# Substitutions in a minibinder against a reverse transcriptase-like protein

The target is a reverse transcriptase-like protein from the Terrabacteria group.

Target sequence: MKPLEVFTSTAFRDRKAGVGIVIRSSGQTVRVVRRPVGAHSRAEAAYRALLHGVWKARGTGARQIRVYSDNPDIVDQLTGRSEVPAELVGLYLQTRAILNAYRWSAVEHLPRERNAEAALAAFEALDQEASEPDLEMDDLDTLPLFSTSSTTR

Starting binder: MSEEERERLMKEIAENMKKTLIEMVERRMKRRKGGDEEEFRRELERLLKQLPVYARDLREELFND

Predicted starting complex, target first:
């Protein structure tokens, strides 16, 4: 079977980020996600986009995934080519743990100009902060790994 | 996904986090060659403090055998 393709991107302004996720099956877009998130840096936002993407793809029943990010630093970290900064270790561990639960997974860099659908979705998410939360993303908040984030009320 | 499948997946993910953390610390130990064990313990504790709820259980498991 061909891996599910998951494209992730972020738009970041101040302490706000928009997450854009495009899921493709056999070359066809089957899902587009636009989600505003809080983030302290562009790198944190990129990890959250990738984390949500790999979790959402798991929810489709996919066992094989190829995930793309237009942030080359987090790709290098997730593939073992560079060390993970201390402030990102938690997101790294969560992301790796989910990826390792797939039968097969790969993390690859895709330049932003070739990642336009995800980038547009991310930008739209930044401007659409009043939108209701995606219920599948809310499932991530109920996981033991995610339920105690600093954003709890 | 059924509730049982979700629970099994969550347990697998939690175990994967533990394995990944151990591998990360072991890789850092190998790079430092001969190991300042106290520095490794401090690094491991620092990383565990940055994990959400799971960190307490992992810390107890790694340091209390």
């Amino acid at each position: 079977m061909k891996p599910l393709e998951v494209f992730t991107s972020t738009a970041f302004r101040d302490r706000k980020a928009g997450v854009g996720i495009v899921i493709r099956s056999s070359g066809q877009t089957v899902r587009v996600v636009r989600r505003p998130v809080g983030a302290h840096s562009r790198a944190e936002a990129a990890y959250r986009a990738l984390l949500h993407g790999v979790w959402k793809a798991r929810g489709t029943g996919a066992r094989q995934i190829r995930v793309y990010s237009d942030n080359p630093d987090i790709v290098d970290q997730l593939t073992g080519r560079s060390e993970v900064p201390a402030e990102l270790v938690g997101l790294y561990l969560q992301t790796r743990a989910i990826l390792n639960a797939y039968r097969w997974s790969a993390v690859e860099h895709l330049p932003r100009e070739r990642n336009a659908e995800a980038a547009l979705a991310a930008f739209e998410a930044l401007d659409q902060e009043a939108s209701e939360p995606d219920l599948e993303m809310d499932d991530l908040d109920t996981l033991p790994l995610f339920s105690t984030s600093s954003t709890t009320r | 996904m059924s509730e049982e499948e979700r629970e099994r997946l969550m347990k697998e993910i939690a175990e994967n986090m533990k394995k990944t953390l151990i591998e990360m610390v072991e890789r850092r130990m190998k790079r430092r060659k001969g190991g300042d064990e106290e520095e490794f313990r401090r690094e491991l504790e620092r990383l565990l403090k940055q994990l959400p709820v799971y960190a307490r259980d992992l810390r107890e498991e790694l340091f209390n055998d």

Every structure and binding effect described here is computed, and none is measured.

1. P52T brings a predicted gain in complex formation. In the binder's second helix, Pro52 only grazes target Leu145, and threonine has no lasting contact. The pose shifts, however: binder Thr20 gains a hydrogen bond to target Asn100, binder Glu61 gains one to target His52, and binder Tyr54 settles against target Leu93 as binder Leu51 eases away. Proline disrupts helical hydrogen bonding, so removing it may let the helix sit better. This variant becomes the parent, the design on which further substitutions are made.

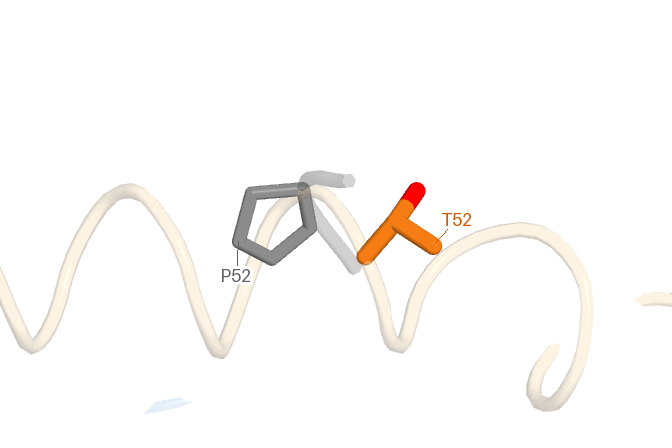
P52T, with the old binder laid onto the new pose, the old side chain gray and the new one orange; target residues, blue in close-ups, are too distant to appear. In every panel, a dashed line is a polar contact in that particular model; the description keeps to bonds found in a majority of the models.

2. For the L62F variant, we'd expect weaker binding than the parent's. Leu62, near the end of helix 2, rests on target Trp55, and phenylalanine also reaches target Leu51 and His52. Binder Glu61 switches its salt bridge from target Arg48 to Arg35. Target Glu83 gains a salt bridge with binder Arg28 but loses binder Arg31, and binder Leu58 leaves target Leu51. The ring seems to make room for itself at the expense of existing contacts, and the parent stays.

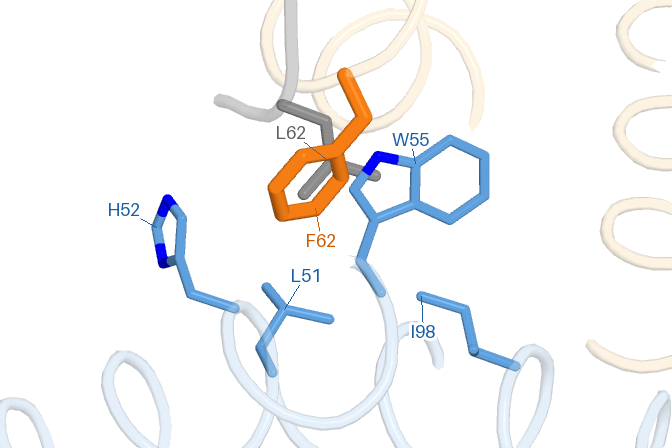
L62F beside target Leu51, His52, Trp55 and Ile98.

3. With R32L, predicted binding drops sharply. Arg32, in helix 1, has no persistent target contact, and the variant cannot be placed reliably, so contacts don't explain the loss. Arginine is kept.

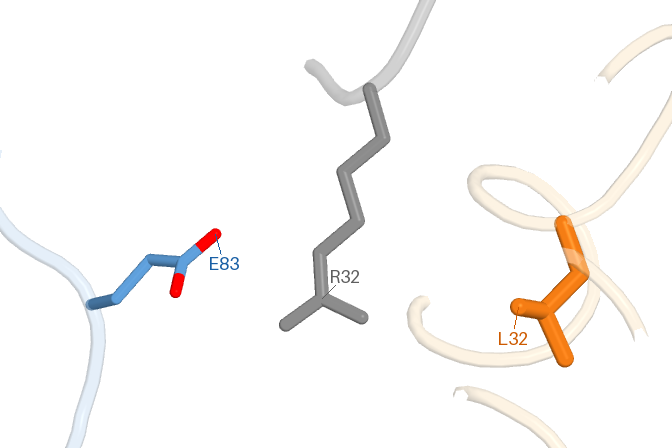
R32L near target Glu83, with the variant laid onto the parent's pose.

4. With M24I in place, the target is predicted to be engaged far less well than by the parent. Met24, in helix 1, lies against target Val89 and Tyr92, while the isoleucine variant yields no trustworthy pose. Isoleucine is also hydrophobic, but it branches right beside the backbone, which may suit neither the helix nor this patch. The parent is unchanged.

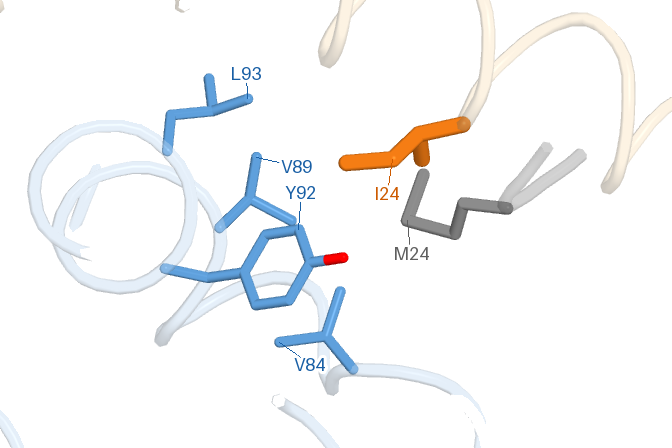
M24I with target Val84, Val89, Tyr92 and Leu93.

5. What happens with M24L is that modelled binding goes up. Leucine keeps methionine's contact with target Val89, though in this model it misses Tyr92. No added contact accounts for the gain. Leucine may succeed because it is less flexible than methionine and, unlike isoleucine, branches away from the backbone. This variant is the new parent.

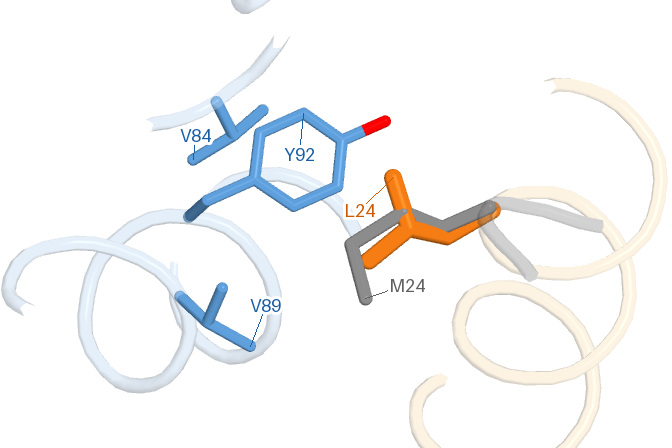
M24L with target Val84, Val89 and Tyr92.

6. Binding after L62F, now on the Leu24 parent, is predicted to be much weaker. Phenylalanine again extends beyond target Trp55 to Leu51 and His52, and binder Arg28 and Glu61 form salt bridges with target Glu83 and Arg35, respectively. But binder Arg6 and Met10 lose target Trp55, and binder Arg31 loses target Glu83. The larger ring may disturb how the helices share that tryptophan. Leu62 stays.

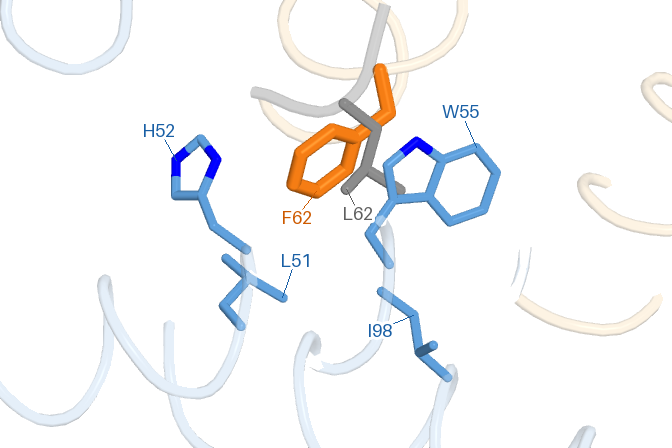
L62F among target Leu51, His52, Trp55 and Ile98, with the old binder laid onto the new pose.

7. The computed consequence of L62I for complex formation is a large loss. Isoleucine touches target Trp55, as leucine does. Binder Leu58 gains target Ile98 and binder Asp65 forms a salt bridge with target Lys56, while binder Arg31 again leaves target Glu83. Since both an isomer and a larger ring fare worse, leucine's particular shape probably matters here, and it is retained.

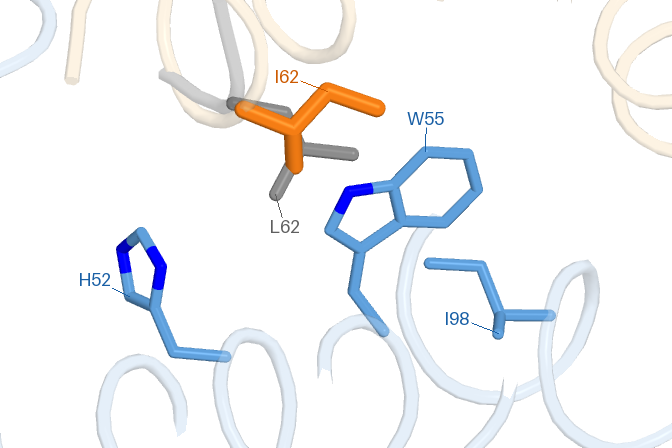
L62I beside target His52, Trp55 and Ile98.

8. For the E61A variant, we'd expect binding to be far weaker than the parent's. Glu61, in helix 2, forms a salt bridge with target Arg48 and both leans on and hydrogen-bonds to target His52. Alanine's methyl group offers neither charge nor hydrogen bonding, which plausibly explains why no reliable pose emerges. The substitution is dropped.

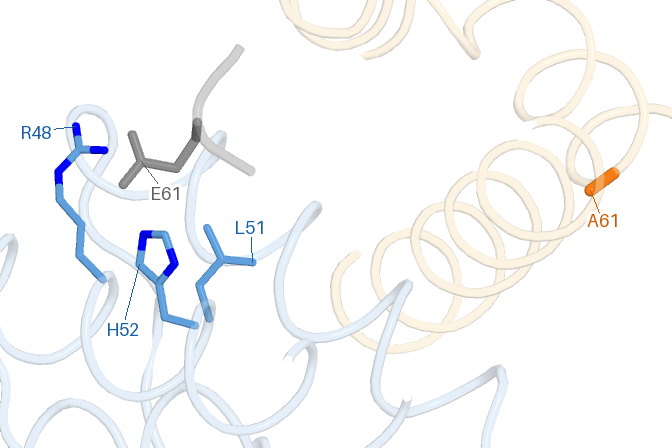
E61A with target Arg48, Leu51 and His52, the variant laid onto the parent's pose.

9. With E61R, computed binding falls steeply. Arginine keeps none of glutamate's contacts with target Arg48 and His52 and finds no stable alternative. The pose shifts, and binder Arg6 loses target Trp55, binder Leu58 loses target Leu51, and binder Tyr54 loses its backbone hydrogen bond to target Gln94. A positive charge is probably unwelcome beside target Arg48. Glu61 remains.

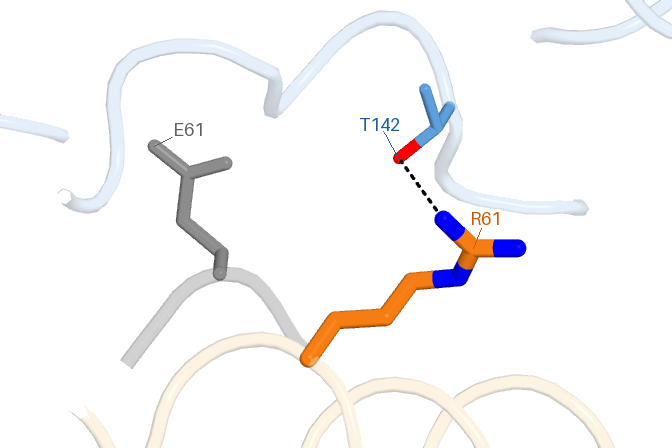
E61R and target Thr142, with the old binder laid onto the new pose.

10. With L21A in place, the target is predicted to be engaged better than by the parent. This helix 1 position touches target Leu93 before and after, so the contacts offer no clear cause. Alanine favors helices, and its small size may let the binder fit more comfortably around that leucine. The variant becomes the parent.

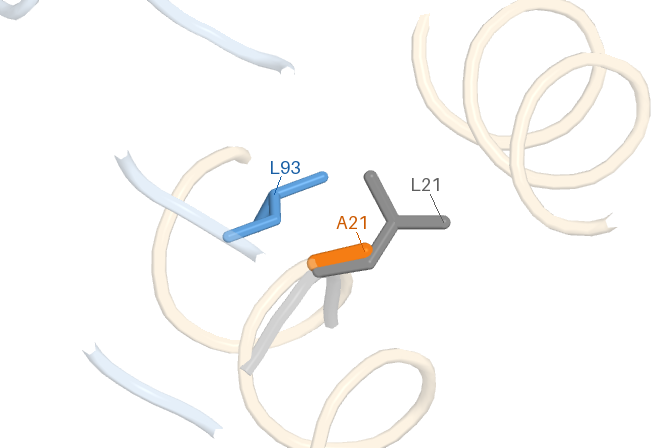
L21A beside target Leu93.

11. What M1L does to modelled binding is lower it. Met1, in the loop at the binder's N-terminus, lies on target Trp55 and Arg58, whereas leucine holds on to neither. Methionine's longer, more flexible chain may be needed to reach them, and it stays.

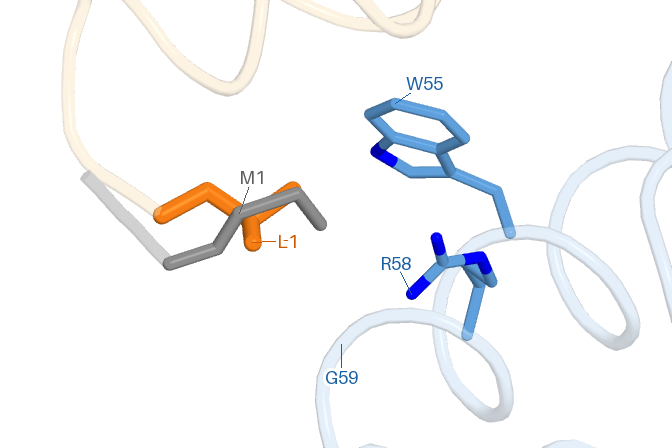
M1L with target Trp55, Arg58 and Gly59.

12. Binding after Y54W is expected to be weaker. Tyr54, in helix 2, covers target Gly90 and Leu93 and makes a backbone hydrogen bond to target Gln94. Tryptophan preserves all this and adds target Val89. On helix 1, though, Asn16 loses its packing against target Asn100, as does Thr20 against target Tyr92. Extra bulk on one helix may nudge the other away. The parent keeps tyrosine.

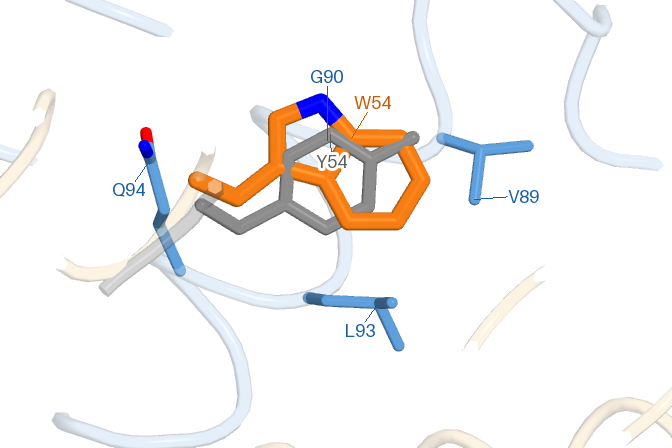
Y54W with target Val89, Gly90, Leu93 and Gln94.

13. R27Q brings a predicted loss in complex formation. Arg27, in helix 1, hydrogen-bonds to target Tyr92, while glutamine, perhaps too short, finds no regular partner. Farther along the same helix, Arg6 and Met10 come off target Trp55 and Leu9 comes off target Arg58, suggesting that the bond helps position the whole helix. Arg27 is retained.

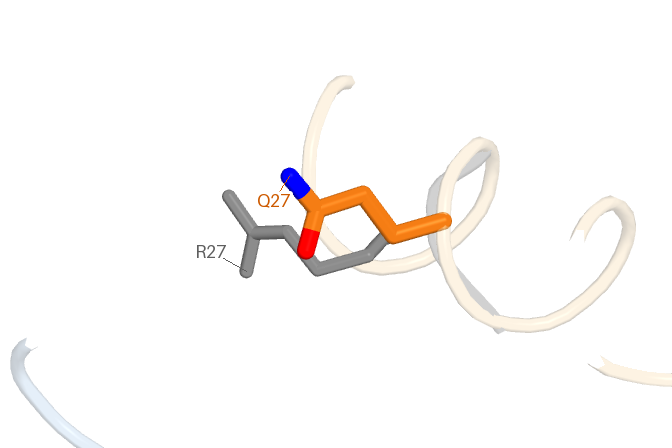
R27Q, with the old binder laid onto the new pose and no target residue near enough to draw.

14. For the L51W variant, we'd expect much weaker binding than the parent's. Binder Leu51, in helix 2, only brushes target Leu93. Tryptophan makes no sustained contact, and binder Thr20 loses target Tyr92. These small changes don't explain so large a drop, although the bulky ring could disturb the binder's own packing. The parent stands.

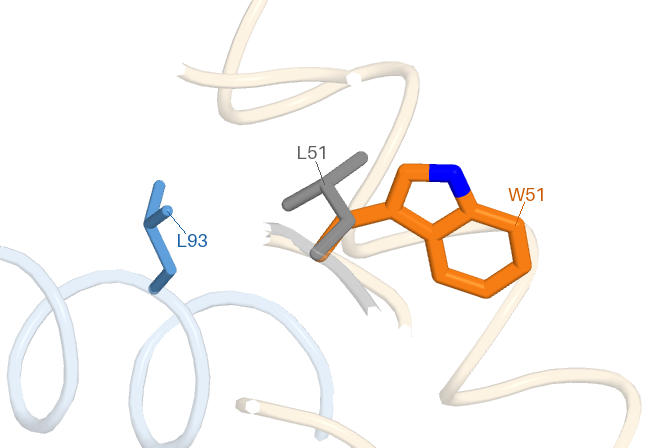
L51W near target Leu93.

15. With E61G, predicted binding goes far down. Glycine gives up glutamate's contacts with target Arg48 and His52, and binder Arg6 loses target Trp55. Glycine can loosen a helix, but helix-friendly alanine and arginine also fare badly here, so the missing carboxylate is the likeliest common cause. Glu61 is kept.

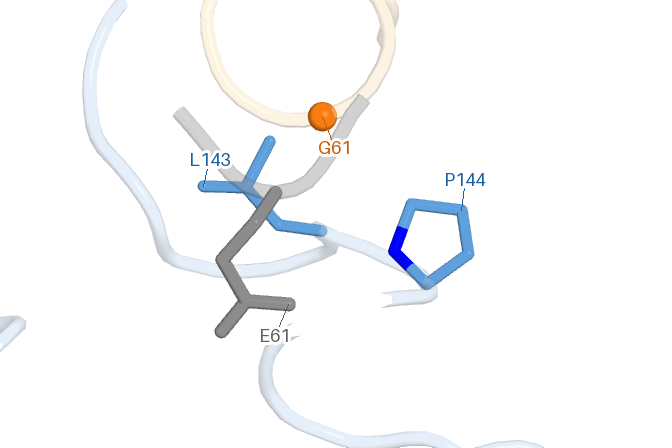
E61G with target Leu143 and Pro144, the old binder laid onto the new pose.

16. Binding after M17H is computed to be much weaker. Met17, midway along helix 1, nestles against target Leu93, Gln94 and Ala97. Histidine keeps the latter two but misses Leu93, and binder Arg6 slips off target Trp55. A rigid, polar ring probably suits this largely nonpolar patch less well than a flexible hydrophobic chain. Methionine stays.

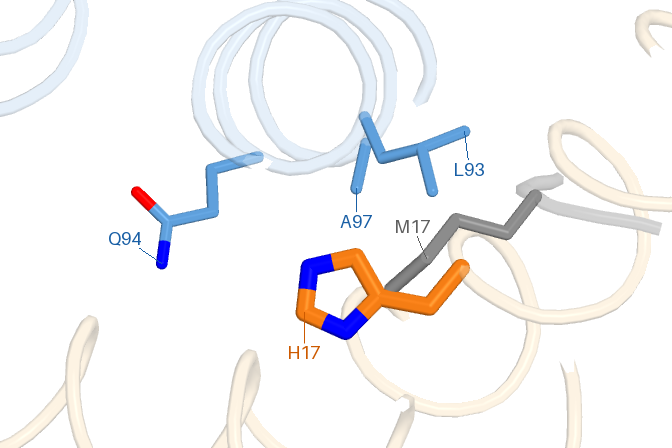
M17H with target Leu93, Gln94 and Ala97.

The best design overall carries P52T, M24L and L21A. It is predicted to bind far better than the starting binder, and its interface is modelled with confidence.

Final binder: MSEEERERLMKEIAENMKKTAIELVERRMKRRKGGDEEEFRRELERLLKQLTVYARDLREELFND

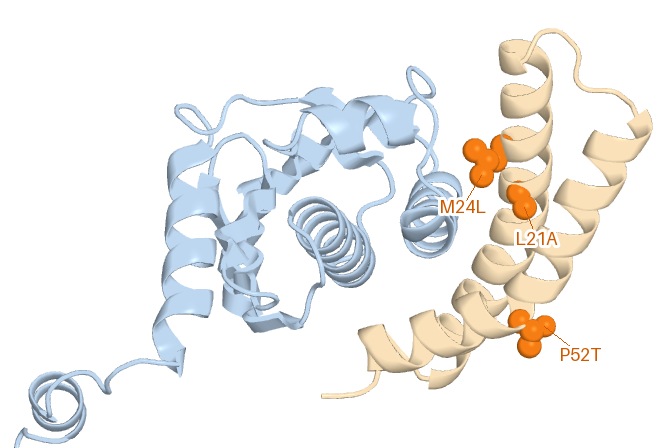
The final complex, with the target pale blue, the binder pale orange and the side chains that differ from the start as orange spheres.

The predictions favor a binder that covers two hydrophobic areas of this target. Around target Trp55 gather binder Met1, Arg6, Leu9, Met10, Ile13, Leu62 and Phe63, with methionine preferred over leucine at position 1, and leucine over phenylalanine or isoleucine at 62. Along the target helix from Val89 to Ala101, the preferred binder side chains are a flexible methionine at 17, a small alanine at 21, leucine at 24 and tyrosine at 54.

Among polar contacts, the strongest case is for binder glutamate at 61, facing target Arg48 and His52. The models also favor binder Arg27 reaching target Tyr92. Binder Asn16 and Thr20 hydrogen-bond to the target's Ala97 backbone and Asn100, respectively, though neither is tested by substitution.

The predictions argue against proline at binder position 52, isoleucine at 24, histidine at 17 and leucine in place of Arg32, even though that arginine has no stable partner on the target. They also disfavor larger aromatic rings at 51, 54 and 62, where any contact gained locally comes with contacts lost elsewhere.